The starting design was a 118-residue nanobody (VHH) modelled against a Rhodobacterales acetolactate synthase sequence, possibly a single domain of the enzyme. All structures and binding outcomes described here were computed rather than measured.

Target sequence: MTAPDLSAQETAAVALPSGLVVNYLDRIDESPTWRYRYIAPALDEDAVDFAAVAEDMEVLCATHALPQLQHDGRSPERIIVSLMSEKLDFGVMSPEVRQFFESYRVEDNLCIWEVF

Starting nanobody sequence: EVQLQASGGGLVQPGGSLRLSCAASGIESRSLFLSWYRQAPGKQREVVATIITNDAANYQDSVEGRFTISRDMAKNTVYLQMNSLKPEDTAVYFCNALVRLNGREEYWGQGTQVTVSS

Structure prediction before any mutation:
């Protein structure tokens, strides 16, 4: 039985509408922006459907990130959702790790995809 | 390939100023969250300032009023003007970009050392 050195907490896997399964990794306070990071091993597969992944990230913002921040008494202006095919420490680059992110402005308790 | 080149660090006395530059190559300038982070020995990397396309800058409380982030959209370059430097600003400074390029990717520059010492 192996336990991680830096974390004793287990994160539950979440199945998303496309069938993608993610594990919540952490969140980073970059106020008024909050960054939420998730592990999604299936991102390494050749046939990634970008439109479906974009919808999944919106669901993560609306059903996990924003409610968690609100429960903690936070009022974010923006949430960044990041998916990684495997865990990276923050600040580390690896060309072998596939990553997606989307940015959402928070308005009226909604995650609104940010066009920029 | 996308590259971020940070420069402008150095040794400066308390109260002094430095200007950091981060030039991005291999990306379209519209892409889009450009930030400066810093990491002191034994501490976690932390955001110092962030700028998005066309919009306001956000600053860590400890640097607000002293540091100014700016960018040149035509050159894909972000700057950090650091005034009234204090010993606690001593750190390696990293630029970061969240980029829309064939997917959504995050890039980090190699660090530039800032040392504030009397």
């Amino acid at each position: 039985m192996t336990a991680p050195d830096l974390s004793a907490q287990e994160t539950a896997a979440v199945a998303l509408p496309s069938g993608l399964v993610v594990n919540y990794l952490d969140r980073i306070d970059e106020s008024p922006t909050w960054r939420y990071r998730y592990i999604a091993p299936a991102l390494d597969e050749d046939a990634v459907d970008f439109a479906a992944v974009a919808e999944d990230m919106e669901v993560l913002c609306a059903t996990h990130a924003l409610p968690q921040l609100q429960h903690d008494g936070r009022s974010p202006e923006r949430i960044i959702v990041s998916l990684m095919s495997e865990k990276l420490d923050f600040g580390v680059m690896s060309p072998e790790v596939r990553q997606f992110f989307e940015s959402y402005r928070v308005e009226d308790n909604l995650c609104i995809w940010e066009v920029f | 390939e996308v590259q971020l080149q940070a420069s402008g660090g150095g040794l400066v006395q308390p109260g002094g100023s430095l200007r950091l530059s981060c030039a991005a190559s291999g990306i379209e300038s519209r892409s889009l969250f450009l930030s400066w982070y810093r990491q002191a020995p034994g501490k976690q990397r932390e955001v110092v300032a962030t700028i998005i396309t066309n919009d306001a800058a956000n600053y860590q409380d400890s640097v607000e009023g002293r540091f100014t982030i700016s960018r040149d959209m035509a050159k894909n370059t972000v700057y950090l003007q650091m005034n009234s430097l204090k010993p606690e600003d001593t750190a390696v400074y990293f630029c970061n970009a969240l980029v829309r390029l064939n997917g959504r990717e995050e890039y980090w520059g190699q660090g530039t050392q800032v040392t504030v010492s009397s």

Residues were numbered sequentially along each chain, without an antibody scheme. In CDR3, Leu98 rested on target Phe101, Arg100 and Arg104 formed salt bridges with target Glu102, and Glu106 paired with target Arg35. Phe33 in CDR1 lay against target Arg78, Ser103 and Phe116, and Asn58 in CDR2 met target Pro32. Framework residues Tyr37, Arg45, Val47 and Trp108 covered target Glu30, Arg35 and the loop around Phe90. Each candidate carried mutations of the nanobody and was compared with the reference, the best design up to that point.

For L98I, the prediction was that binding deteriorated sharply. Leu98 had packed against target Phe101, whereas the isoleucine candidate could not be placed with confidence. Since the two residues are isomers, the position appeared sensitive to shape, perhaps to branching next to the backbone.

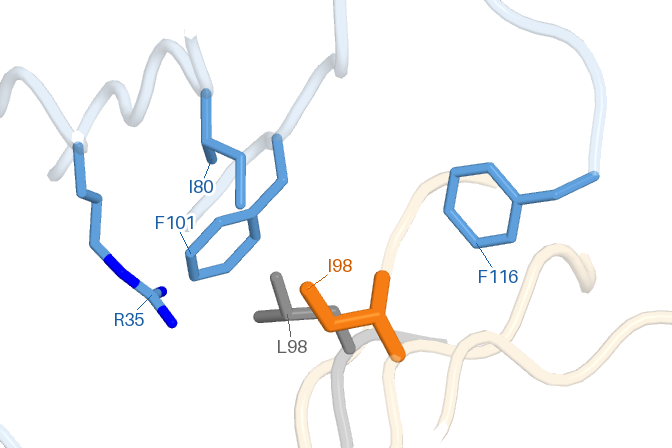
L98I near target Arg35, Ile80, Phe101 and Phe116, with the old side chain in gray, the new one in orange and target residues in blue. Here and below, any dashes link polar atoms that lie close in one sampled model; the discussion ignores those that don't recur across predictions.

The N96Q/R100L candidate was predicted to be a severely impaired binder, and it had no reliable pose. Asn96 had only grazed target Arg35, but Arg100 had supplied a salt bridge to target Glu102, a hydrogen bond to the Glu114 backbone and packing on Phe116. Leucine cannot make those polar interactions, although the two mutations were not separated here.

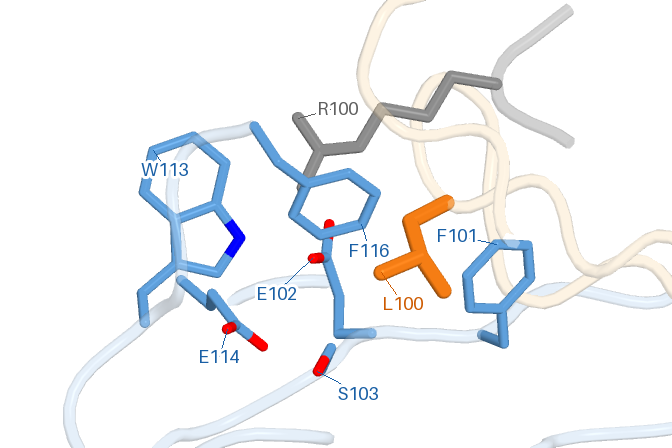
R100L, laid onto the earlier design's pose, with target Phe101, Glu102, Ser103, Trp113, Glu114 and Phe116.

Between Y107R and the reference, the predicted advantage went to the reference. Both tyrosine and arginine at this CDR3 position made only marginal contact with target Met93, so the contacts did not explain the decline.

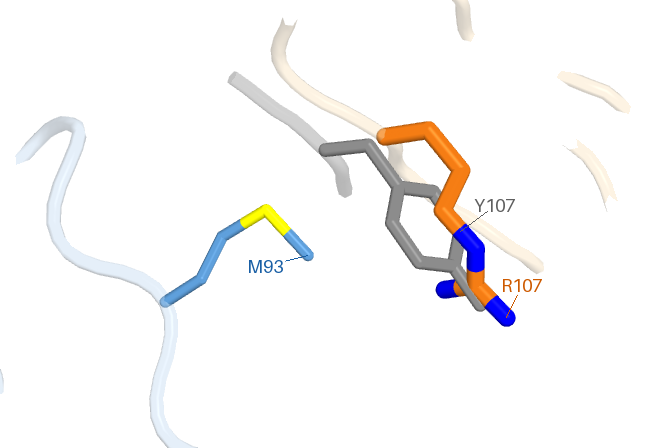
Y107R beside target Met93.

L32I/L98Q was classified as strongly affinity-reducing in the predictions, with no dependable pose. Leu32 in CDR1 had merely brushed target Phe116. The polar amide of glutamine was plausibly a poor substitute for Leu98 against target Phe101, but either mutation could have contributed.

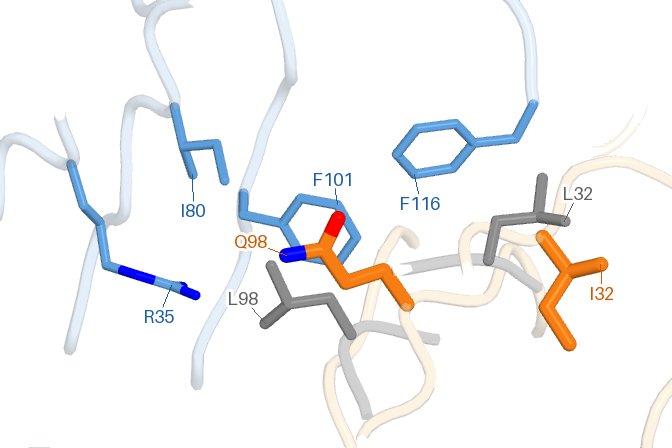
L98Q and L32I with target Arg35, Ile80, Phe101 and Phe116.

When L98K was made, predicted binding fell steeply and the pose became uncertain. Lysine would have brought a positive charge to the site where leucine met target Phe101, close to the likewise positive target Arg35. The site seemed to suit both the shape and the nonpolar character of leucine.

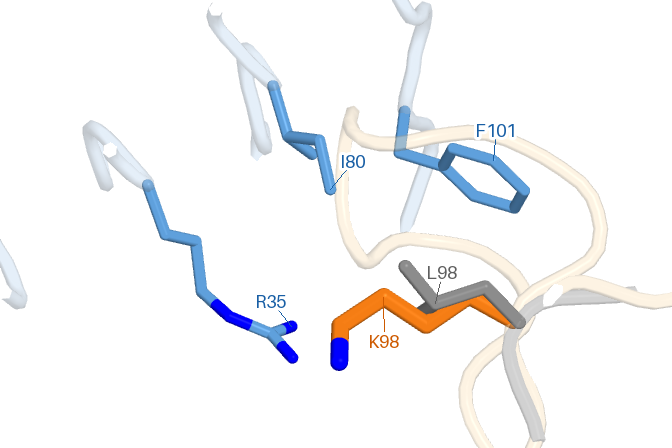
L98K, laid onto the earlier design's pose, with target Arg35, Ile80 and Phe101.

The finding for I52K was that modelled binding weakened. Ile52 in CDR2 had lightly touched target Arg78, and the lysine candidate yielded no trustworthy placement. Repulsion between like charges was a possible cause.

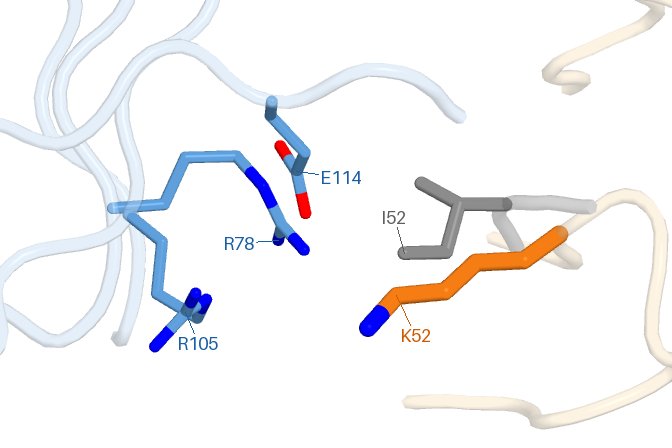
I52K with target Arg78, Arg105 and Glu114.

The Y107S candidate was predicted to be an improved binder and became the reference. Like tyrosine and arginine, serine had little contact with target Met93. The three residues together suggested that a small side chain was better accommodated here, although no new interaction accounted for the gain.

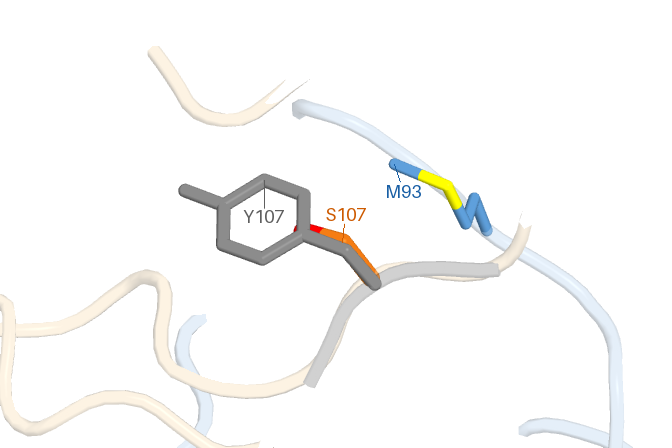
Y107S beside target Met93.

Comparison of F33M with the reference favored the reference in predicted binding. Phe33 had packed against target Arg78, Ile80 and Phe116, while methionine retained only Phe116. A broad, rigid ring apparently spanned this patch better than a narrow, flexible chain.

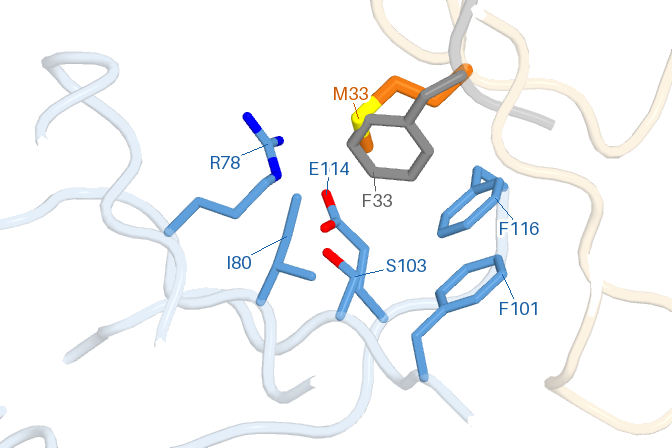
F33M with target Arg78, Ile80, Phe101, Ser103, Glu114 and Phe116.

R100L on its own was classed as strongly reducing predicted affinity, and no convincing pose was obtained. Arg100 had paired with target Glu102, hydrogen-bonded to the Glu114 backbone and lain against Trp113 and Phe116. In this version of CDR3, its polar interactions probably helped hold the loop on the target.

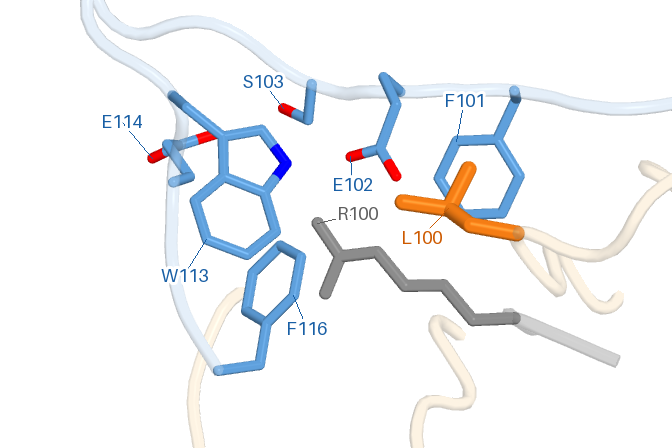
R100L, laid onto the earlier design's pose, with target Phe101, Glu102, Ser103, Trp113, Glu114 and Phe116.

With L101G, predicted binding rose, and the mutation was carried forward. Neither leucine nor glycine at this CDR3 position contacted the target consistently. Elsewhere, nanobody Glu106 gained packing on target Phe101, while nanobody Asn102 lost contact with target Phe50. The greater backbone freedom of glycine may have let the loop settle differently.

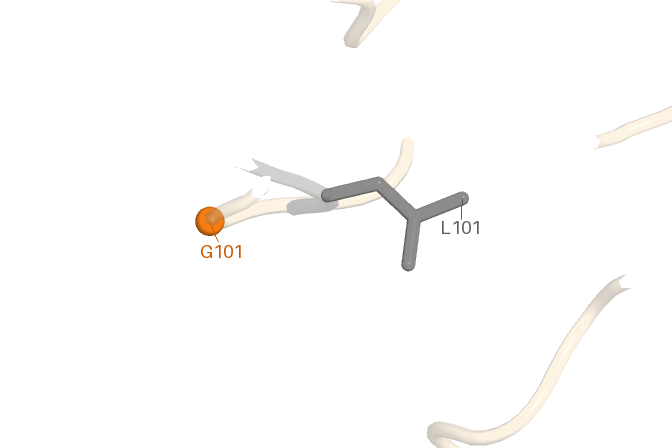
L101G, with no target residue close enough to be drawn.

The outcome for L32F/T53M was a decline in computed binding. Position 32 in CDR1 still only skimmed target Phe116, and position 53 in CDR2 still packed against it. The larger side chains thus reached no new partner, and the contacts did not show which mutation was responsible.

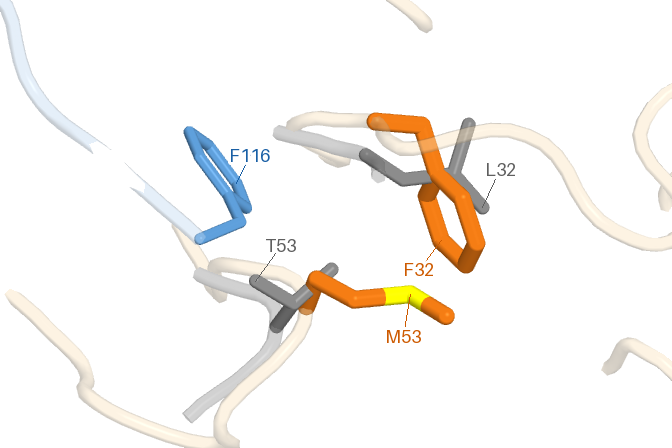
T53M and L32F around target Phe116.

The E105L candidate was judged an impaired binder in the model. Glu105 in CDR3 had made glancing contact with target Gln99 and Phe101, whereas leucine packed against target Gln99 and Phe100. Closer packing therefore did not yield a better design, for reasons the contacts left open.

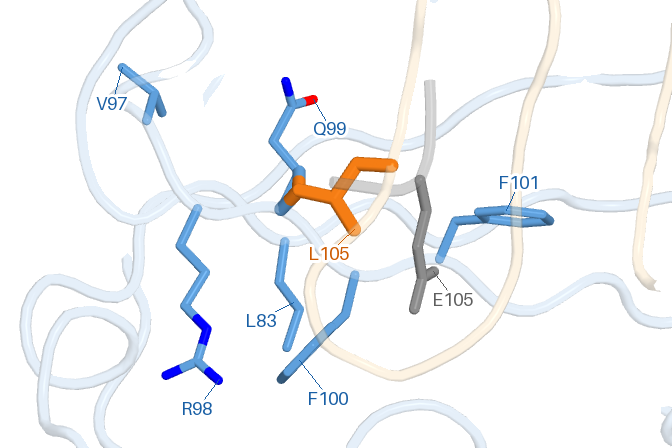
E105L with target Leu83, Val97, Arg98, Gln99, Phe100 and Phe101.

Between R104G and the reference, the predicted advantage went to the candidate, which became the new reference. Arg104 no longer held its original salt bridge and only brushed target Gln99, and glycine lightly touched target Gln99 and Phe101. However, nanobody Gly101 gained a main-chain hydrogen bond with target Phe101, and nanobody Asn102 returned to target Phe50. Removing the long side chain seemed to let CDR3 lie closer along the target strand.

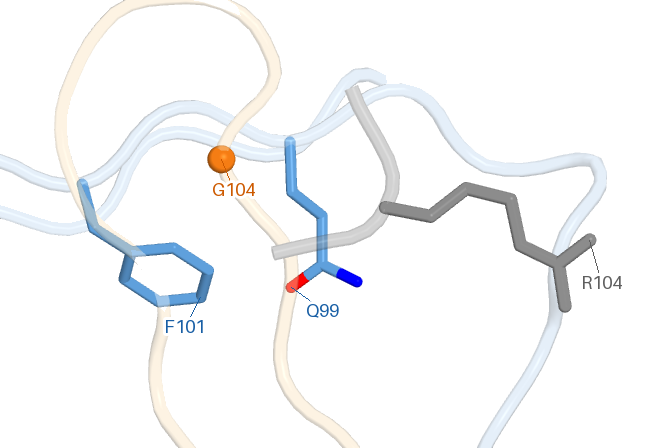
R104G, with the old binder laid onto the new pose, beside target Gln99 and Phe101.

Y59H was classified as roughly neutral for predicted affinity and was not retained. Tyr59 in CDR2 had only slight contact with target Ser31, and histidine had no persistent contact, consistent with a peripheral position.

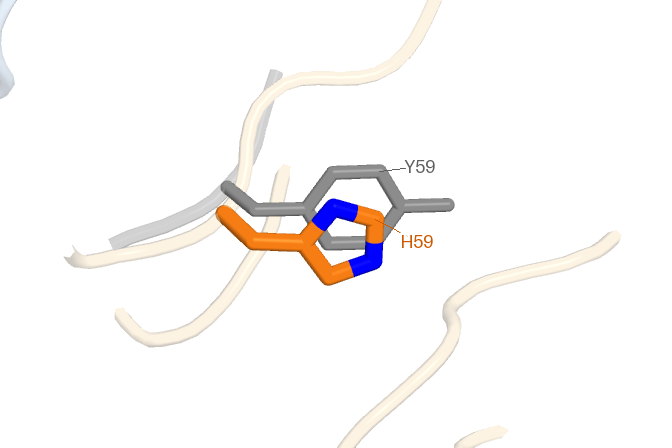
Y59H, with no target residue close enough to be drawn.

When N102V and E106Y were introduced together, predicted binding dropped greatly and no reliable pose remained. Nanobody Asn102 had rested on target Phe50, while Glu106 had formed a salt bridge with target Arg35 and packed against Phe101. Loss of that charge pair was a plausible cause, but neither mutation was tested alone.

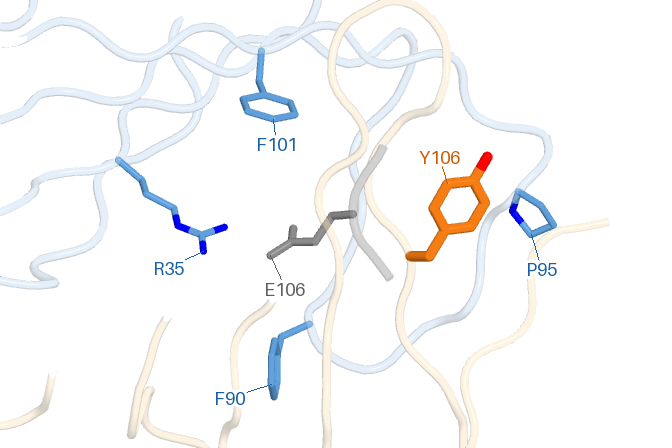
E106Y with target Arg35, Phe90, Pro95 and Phe101.

For G101E, the result was poorer predicted binding. The backbone of nanobody Gly101 had hydrogen-bonded to target Phe101 and Glu102, whereas glutamate made no lasting contact. Nanobody Asn102 also left target Phe50, and renewed contact between Arg45 and target Gly91 did not compensate. As both leucine and glutamate fared worse than glycine, the loop probably benefited from having no side chain here.

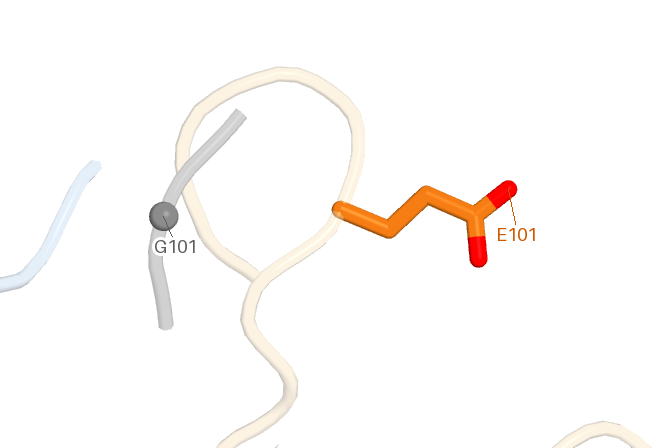
G101E, with the old binder laid onto the new pose and no target residue close enough to be drawn.

The R100L/N102P candidate was predicted to be a better binder and replaced the reference. Leu100 gave up the polar bonds of arginine to target Glu102 and Glu114 but packed against target Phe101, Glu102, Ser103 and Phe116. Pro102 kept the contact with target Phe50 and added Phe100. Nanobody Leu98 also reached target Ile80, while nanobody Ser31 lost its packing on target Phe116.

Because R100L had previously been very unfavorable, its effect evidently depended on the surrounding loop. Proline may have fixed a backbone shape that suited leucine, but the two glycines had also been added since, and N102P was never tested alone.

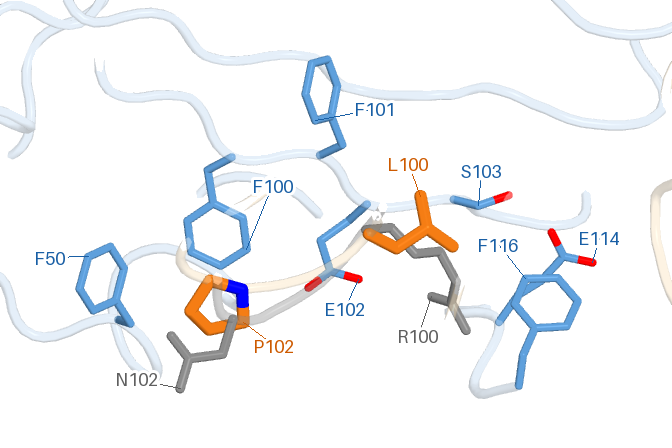
R100L and N102P with target Phe50, Phe100, Phe101, Glu102, Ser103, Glu114 and Phe116.

Comparison of T53S with the reference gave an approximate tie in predicted binding, and threonine was kept. Thr53 had packed against target Phe116, while serine, lacking the methyl group, made no regular contact. That packing appeared to contribute little.

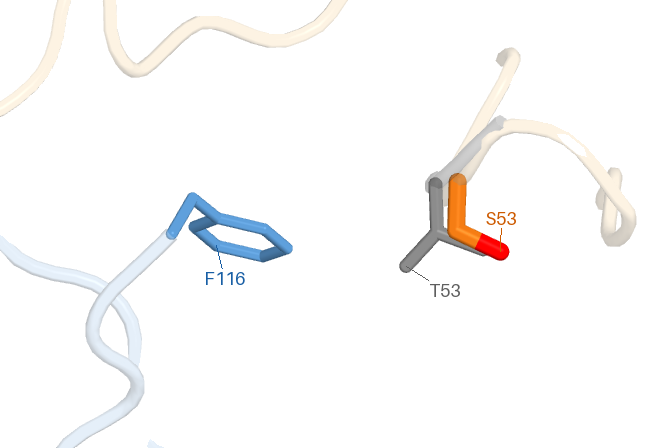
T53S beside target Phe116.

I52R/L98W was classed as greatly lowering predicted affinity and could not be positioned reliably. Ile52 had grazed target Arg78 and Phe116, and Leu98 had sat against target Ile80 and Phe101. Charge repulsion at the first site and crowding at the second were both plausible, and their effects could not be separated.

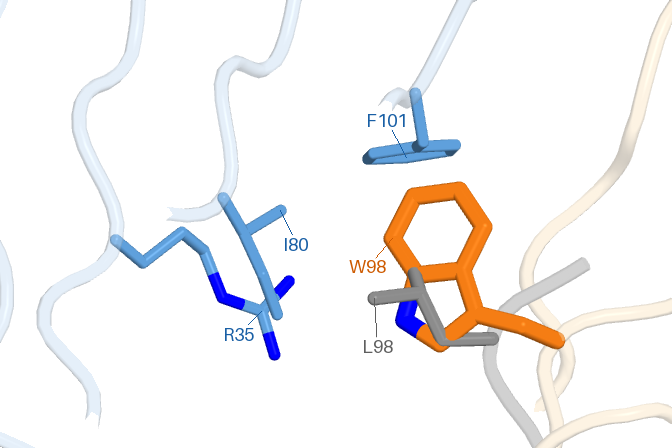
L98W, laid onto the earlier design's pose, with target Arg35, Ile80 and Phe101.

The best design overall combined R100L, L101G, N102P, R104G and Y107S, all in CDR3. It had a confidently modelled interface and was predicted to bind far better than the starting nanobody.

Final nanobody sequence: EVQLQASGGGLVQPGGSLRLSCAASGIESRSLFLSWYRQAPGKQREVVATIITNDAANYQDSVEGRFTISRDMAKNTVYLQMNSLKPEDTAVYFCNALVLGPGGEESWGQGTQVTVSS

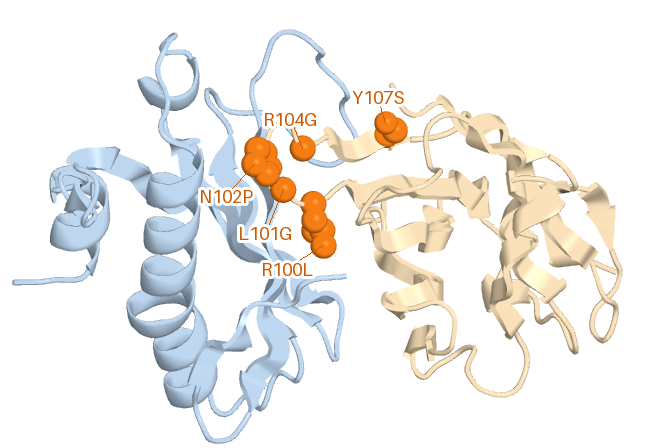
The final complex, with the target in pale blue, the nanobody in pale orange and side chains that differed from the start as orange spheres.

Taken together, the predictions favored a binder that covered the target's nonpolar patch with well-fitting side chains: Leu98 against target Ile80 and Phe101, and the ring of Phe33 across target Arg78, Ile80, Ser103 and Phe116. They also favored a CDR3 lying close along the adjoining strand, with Gly101 and Gly104 making main-chain hydrogen bonds to target Phe101 and Gln99, respectively, and a small serine at position 107. Leu100 against target Phe101 and Phe116 was favored only in the loop containing both glycines and Pro102, which met target Phe50 and Phe100; in the earlier loop, arginine was strongly preferred.

The favored design also kept the acidic Glu106 opposite target Arg35, Tyr37 hydrogen-bonded to target Glu30 and Arg35, and the aromatic Trp108 on target Phe90, Gly91 and Met93, although none was varied individually. The predictions argued against replacing Leu98, even with its isomer, and against methionine at position 33, a positive charge at 52, a side chain at 101, leucine at 105 or bulk at 107.